Interviewer: The target is the bacterial ribosome maturation factor RimM.

Target sequence: MGSDTTYVRHVPAEYLECGKIINIHGLDGTVKLESWCDTPDVLASLPCIYFAENGAYRRCTIMRASVQKRFVLAHLEGTDTPEDAEKLRGLTVYAARNDLPVPEGAHFIADLIGLPVIDADTGREYGVLTDVFNAGASDIYCIATPDGERMMPAVPEFVISVDIESAIRVRPIEGMFD

Starting minibinder: GKIIPLDIKDVEKLFEAEPGEIFEVINLDTAEDLEELLRVIKEVLETGRVYISLEYVDGKYIVHVEPPR

Structure prediction before any mutation:
């Protein structure tokens, strides 16, 4: 996914991109949102969304929402006419981190990008996580090192811990980082 | 679905793999071998022809080939 791959330097983002207003729906100010969450149900279940304005985030309560196929139809507090909704067309919407469901042990990719990858036993820094792609049962970590990019499966045998405020601690296969 | 041994030296056969096939990668001994496996998986995924699910169990790499997503 990686729609927002901007780096995080041991301080996780408080607000995460979760969708975009792509159209107006009907006459009561309802908007149609493209969801960037794992499923549209996640977006539709949020208590509120946020808009980025002048270096800050403006909270906007979701009064009601429903899923239409892979889109979300939402009525937002204060958006009661098509004219109101038109002002929002094209805007990216954000969710507060604490409002998003996170399965136990899972991490948002945005929180992982930019983390140092260090040896769990010695503390040696190998590189920086630059990408994650999913291969079904395993995610694959892509790590930038001084000697080039390396890949490893994100499995408990290799990835010992992930601290999104600090580092990814690994126990790599011998020779992976020379 | 029977699990088919796939020697790491033949890993590029994954480009021709079909949904429903399951491979155990054998003779994967070095970090270079693992990097080759992951590179091929990434390239196969990029084709969009099939989906790959990589499982690591008891030191073994099991590749499940699935319909595209």
């Amino acid at each position: 996914m990686g729609s927002d791959t901007t780096y995080v330097r041991h301080v996780p983002a408080e607000y995460l991109e979760c969708g975009k207003i792509i159209n107006i729906h009907g006459l009561d100010g309802t908007v149609k949102l493209e969801s960037w969450c794992d499923t549209p149900d996640v977006l539709a279940s949020l208590p509120c969304i946020y808009f980025a304005e002048n270096g800050a985030y403006r909270r906007c309560t979701i009064m009601r929402a429903s899923v239409q196929k892979r889109f979300v139809l939402a009525h937002l507090e204060g958006t009661d006419t098509p004219e109101d909704a038109e002002k929002l067309r094209g805007l990216t919407v954000y969710a507060a981190r604490n409002d998003l469901p996170v399965p136990e042990g899972a991490h948002f990719i945005a929180d992982l990008i930019g983390l140092p990858v260090i040896d769990a036993d010695t503390g040696r820094e190998y590189g920086v996580l630059t990408d994650v792609f999913n291969a079904g049962a395993s995610d694959i970590y892509c790590i930038a090192t001084p000697d080039g990019e390396r890949m490893m499966p994100a499995v408990p045998e290799f990835v010992i811990s992930v601290d999104i405020e600090s580092a990814i601690r690994v126990r790599p296969i011998e020779g992976m980082f020379d | 679905g029977k699990i088919i041994p796939l020697d790491i030296k033949d890993v590029e056969k994954l480009f021709e793999a079909e949904p429903g096939e399951i491979f155990e990668v054998i003779n994967l001994d070095t970090a270079e071998d693992l990097e080759e496996l992951l590179r091929v998986i990434k390239e196969v995924l990029e084709t969009g022809r099939v989906y790959i699910s990589l499982e690591y169990v008891d030191g073994k790499y099991i590749v499940h080939v699935e319909p595209p997503r």

Designer: Every structure and outcome here is a computed prediction, with no binding measurements behind it.

Interviewer: What does Y56F do to the binder?

Designer: The predicted effect is neutral, so the starting design remains the incumbent. In strand 3, either ring rests against target V155 and E157, which suggests the tyrosine hydroxyl adds little.

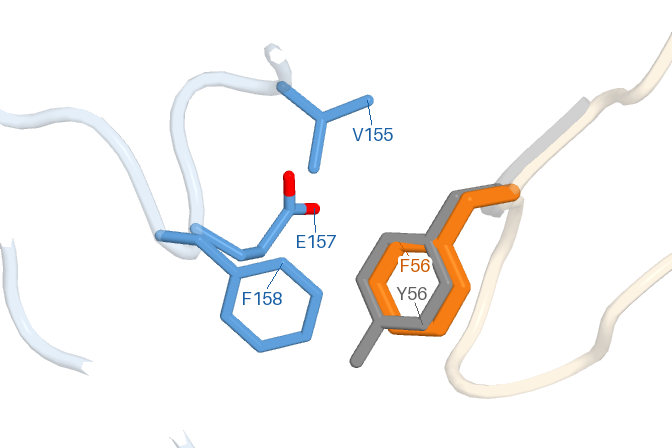
Y56F beside target V155, E157 and F158, with the old side chain gray, the new one orange and target residues blue. Here and below, any dashes link polar atoms that lie close in one sampled model; the discussion ignores those that don't recur across predictions.

Interviewer: What about E35Q, L45G, Y51G and L54I together?

Designer: This variant is expected to be a stronger binder and becomes the incumbent. In helix 2, where E35 only grazed the target, Q35 lies against target R150 and hydrogen-bonds to the M151 backbone. The glycines give up L45's packing with target F133 and A135 and Y51's hydrogen bonds to N134 and G136. I54 reaches target P153 but loses its backbone pairing, while binder I52 pairs with target A135. Q35 plausibly offsets the losses, though it isn't tested alone.

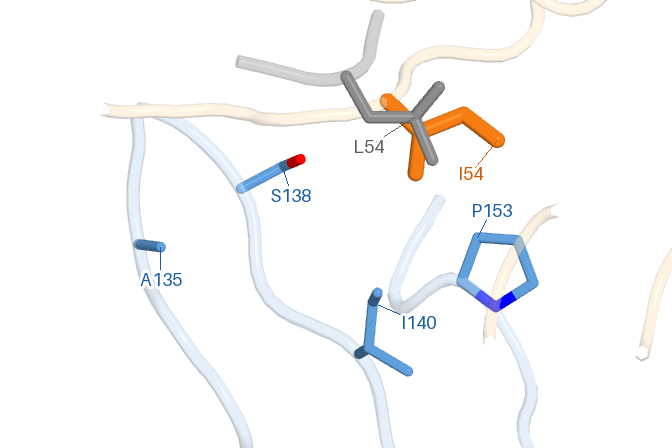
L54I with target A135, S138, I140 and P153.

Interviewer: And A31Q, G45I and S53V on that background?

Designer: The predicted effect is strongly negative, and the binder can't be placed reliably. In the incumbent, A31 in helix 2 nestles against target I173, G175 and M176, and S53 in strand 3 lies along target G136 to S138. Larger side chains may crowd these spots, but no single mutation can be blamed.

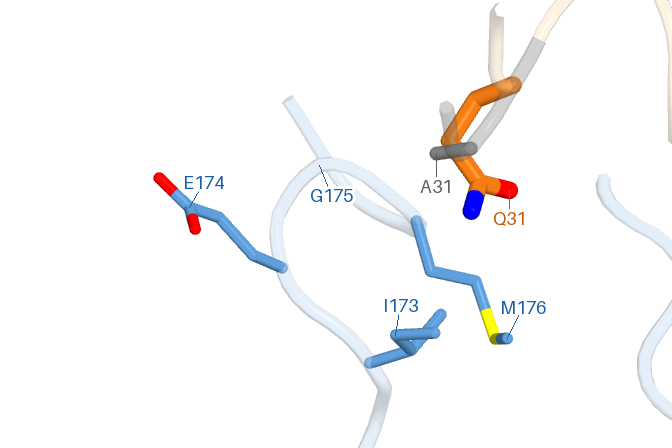
A31Q with target I173, E174, G175 and M176.

Interviewer: How do I41V, Y61M, E66I and R69Y fare?

Designer: They are expected to give a weaker binder. V41 still meets target I140, and binder positions 66 and 69 remain peripheral. In strand 4, M61 largely loses the contact Y61 made with target F158. Losing that aromatic pairing may contribute, as may binder S53's lost packing with target G136 and A137.

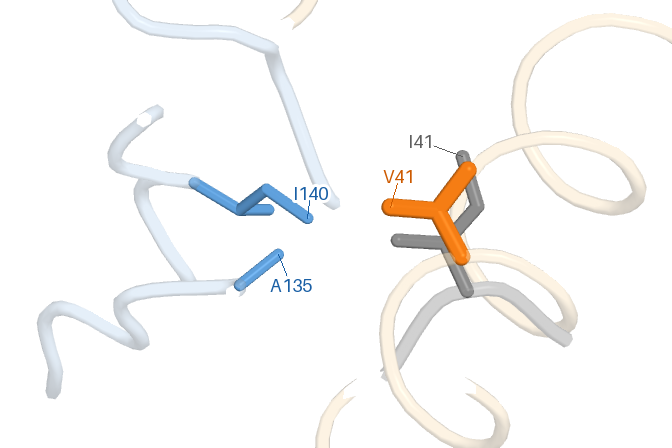
I41V with target A135 and I140.

Interviewer: What happens with T30Y, Q35V, Y56H and E66Q?

Designer: This is expected to be a much weaker binder, with no trustworthy bound arrangement. Valine can't reproduce Q35's side-chain hydrogen bond to target M151, and histidine offers a smaller, more polar ring where Y56 met target E157 and F158. T30 and E66 were only marginal contacts, though any of the four mutations could contribute.

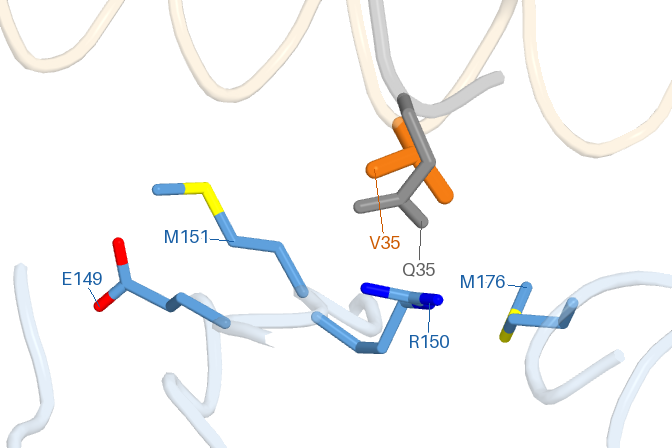
Q35V with target E149, R150, M151 and M176.

Interviewer: And I54L alone?

Designer: Predicted binding is essentially unchanged, and the incumbent stays. L54 restores strand 3's backbone pairing with target A135 and S138, and binder S53 regains a hydrogen bond to the target A137 backbone. Meanwhile, binder I41, E46 and I52 lose contacts, so the trade appears even.

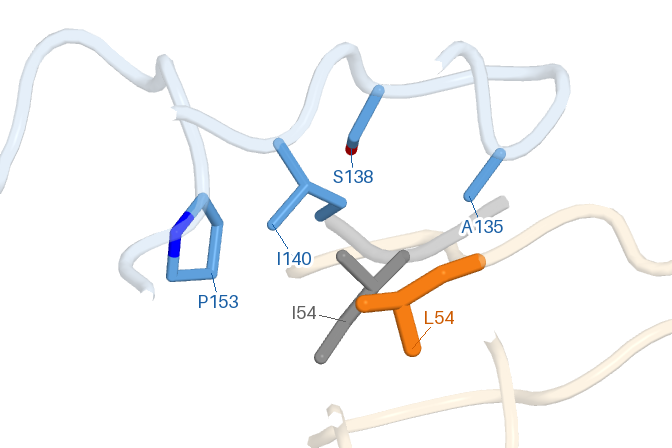
I54L with target A135, S138, I140 and P153.

Interviewer: What comes of N27G, K42R, G51Y and S53D?

Designer: The predicted effect is negative, so none is kept. R42 in helix 2 adds a salt bridge to target E149, Y51 recovers hydrogen bonds to target N134 and G136, and D53 bonds to the target A137 backbone. Those gains don't explain the decline. Aspartate may be costly to shield from water, or glycine may loosen the loop at 27, which has no steady contact with the target.

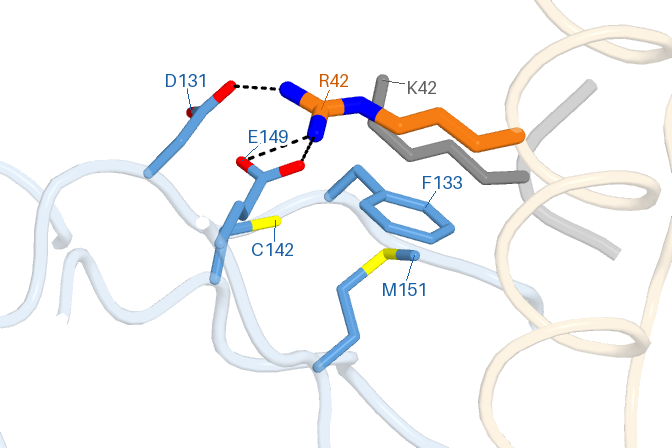
K42R with target D131, F133, C142, E149 and M151.

Interviewer: How about K42R, G51Y and I54L?

Designer: The predicted effect is positive, making this the incumbent. Like lysine, R42 lies against target F133, but it also reaches M151 and pairs its charge with E149. Y51 hydrogen-bonds to target N134 and G136, and L54 pairs with the backbone of target A135 and S138. The previous variant shares R42 and Y51, so its trouble probably lies in N27G, S53D or keeping I54 in that setting.

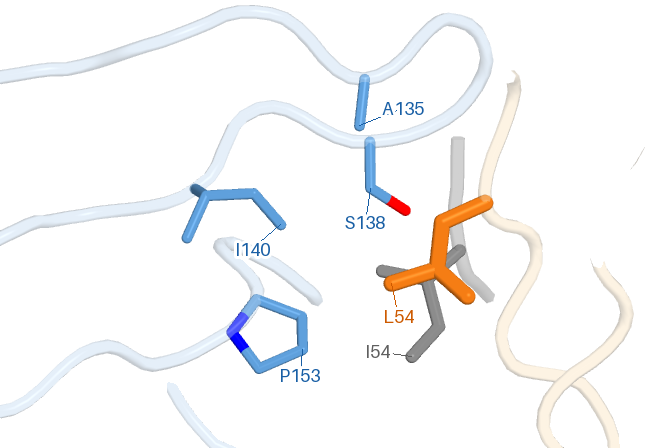
I54L alongside target A135, S138, I140 and P153.

Interviewer: What does L38E do?

Designer: It is expected to make a far weaker binder. L38 in helix 2 sits on a hydrophobic patch formed by target I140, M151, M152 and P153. Glutamate still reaches most of it, but probably buries a charge without a partner. Binder A31 and L34 also lose contact with target I173.

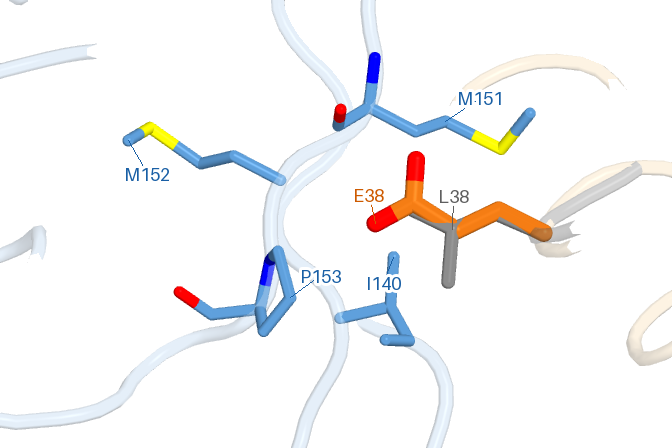
L38E with target I140, M151, M152 and P153.

Interviewer: And L34S, Q35G, Y51L and E55Y?

Designer: The predicted effect is strongly negative, leaving no dependable model of the complex. The mutations remove the leucine that met target I173, the amide that bonded to M151 and the tyrosine that bonded to N134 and G136, whereas E55 was hardly engaged. Glycine may also destabilize helix 2. Their separate costs are unknown.

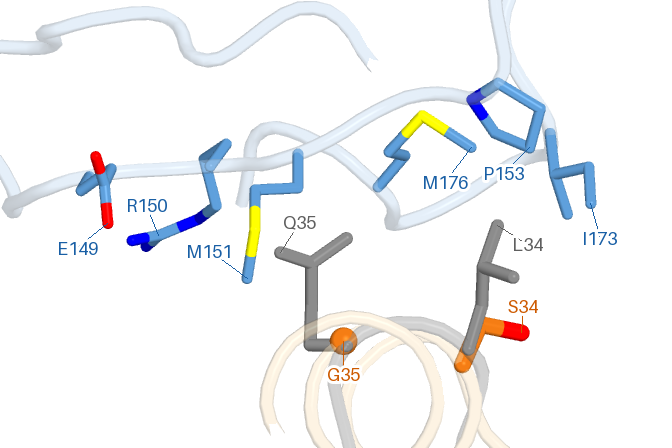
Q35G and L34S with target E149, R150, M151, P153, I173 and M176.

Interviewer: What about L34Y by itself?

Designer: That variant is expected to be a much weaker binder. Tyrosine keeps leucine's contact with target I173 and adds F158 and M176. However, binder Q35 loses its packing with target R150 and M151, and binder Y56 loses target F158. The bulky ring seems to make its contacts at its neighbours' expense.

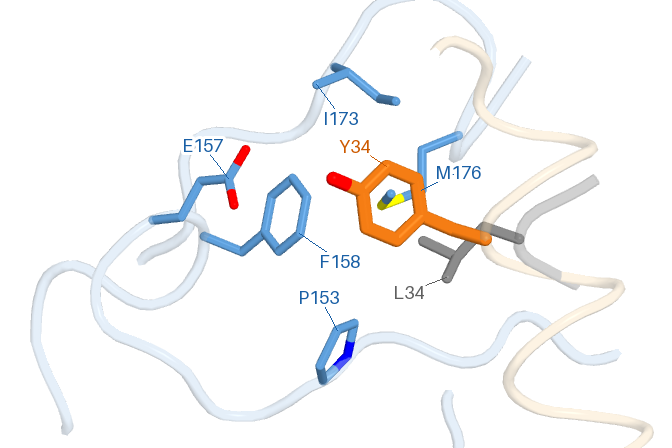
L34Y with target P153, E157, F158, I173 and M176.

Interviewer: How do R39E, R42Y, S53I and Y56K compare with the incumbent?

Designer: Their predicted effect is strongly negative. E39 gains contact with target M151, but Y42 forfeits the salt bridge to target E149, and I53 the hydrogen bond to A137. K56 only skims the target surface where tyrosine covered V155, E157 and F158, suggesting that a complementary charge doesn't replace the ring.

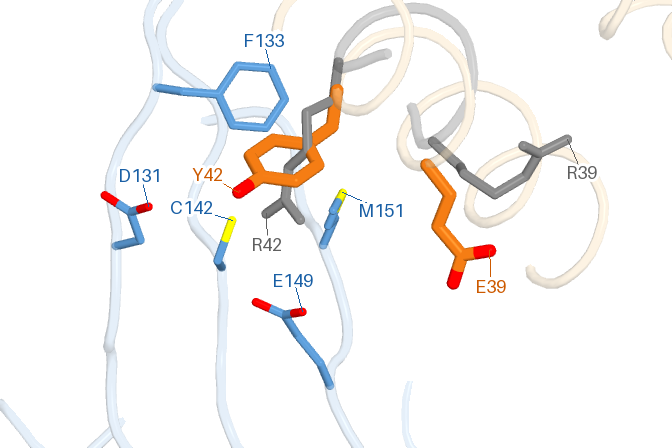
R42Y and R39E with target D131, F133, C142, E149 and M151.

Interviewer: And Q35Y, R42Q, Y56W and Y61W?

Designer: A far weaker binder is expected. Y35 hydrogen-bonds to the backbone of target M176 instead of M151, while Q42 keeps target F133 but loses M151 and E149. W56 trades target V155 for I173, and W61 settles against target P153 and F158. The added aromatic surface apparently can't make up for what is lost.

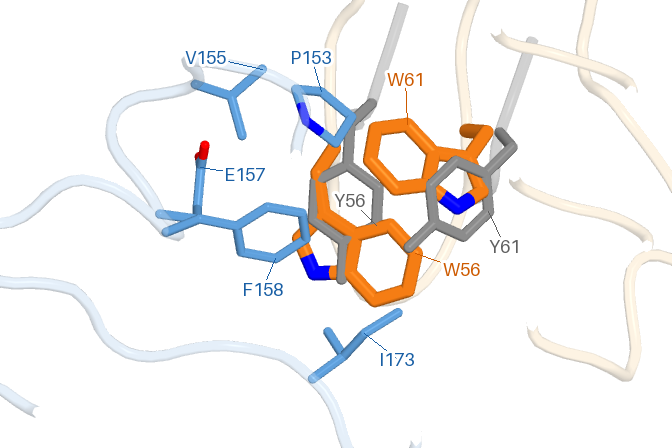
Y56W and Y61W with target P153, V155, E157, F158 and I173.

Interviewer: What does G45L do?

Designer: The predicted effect is positive, and this variant becomes the incumbent. Glycine made no lasting contact, whereas leucine covers target F133 and A135, and binder Y51 gains a hydrogen bond to the target N134 backbone. Leucine probably helps by burying this nonpolar surface, and it also suits a helix better than glycine.

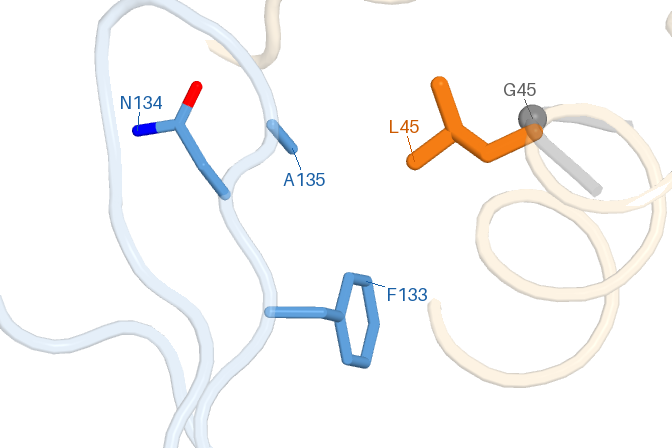
G45L with target F133, N134 and A135.

Interviewer: And S53L?

Designer: It is expected to be a much weaker binder, so the incumbent stands. Leucine leans on target G136 but loses serine's hydrogen bond to the A137 backbone. Binder Y51 also loses its bond to the target N134 backbone, and L54 its bonds to target S138. A small polar residue seems to let strand 3 lie close to the target.

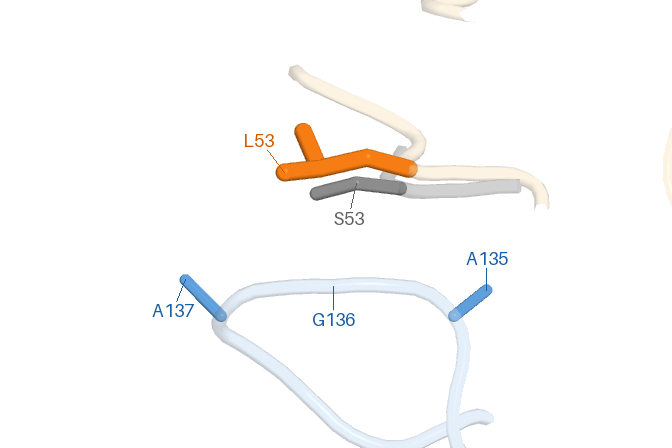
S53L with target A135, G136 and A137.

Interviewer: Which design comes out best overall?

Designer: The incumbent carrying G45L: GKIIPLDIKDVEKLFEAEPGEIFEVINLDTAEDLQELLRVIREVLETGRVYISLEYVDGKYIVHVEPPR

It is expected to be a much stronger binder than the start, and its interface is modelled with confidence. With positions 45, 51 and 54 back to their starting residues, it differs only by E35Q and K42R, so the predicted gain belongs to that pair.

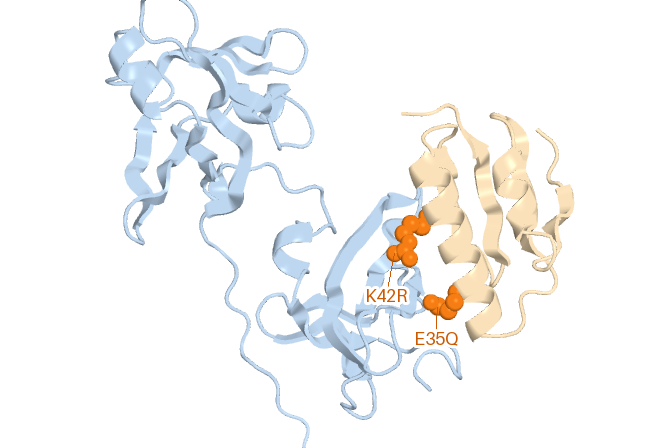
The whole final complex, with the target pale blue, the binder pale orange and side chains that differ from the start as orange spheres.

Interviewer: So what does this target want from a binder?

Designer: The predictions favor a helix with a closely fitted nonpolar face: A31 and L34 by target I173, L38 on target I140, M151 and M152, and L45 over target F133 and A135. Alongside these, they favor glutamine at 35 to bond with the target M151 backbone and arginine at 42 to reach target E149.

In strand 3, they favor tyrosine at 51 for hydrogen bonds to target N134 and G136, a small serine at 53, and backbone pairing around 54, where leucine and isoleucine come out alike when compared directly. Position 56 suits tyrosine or phenylalanine against target V155 and E157.

The clearest things to avoid, according to the predictions, are a negative charge at 38, a bulky ring at 34, glycine at 45 and a large hydrophobic side chain at 53.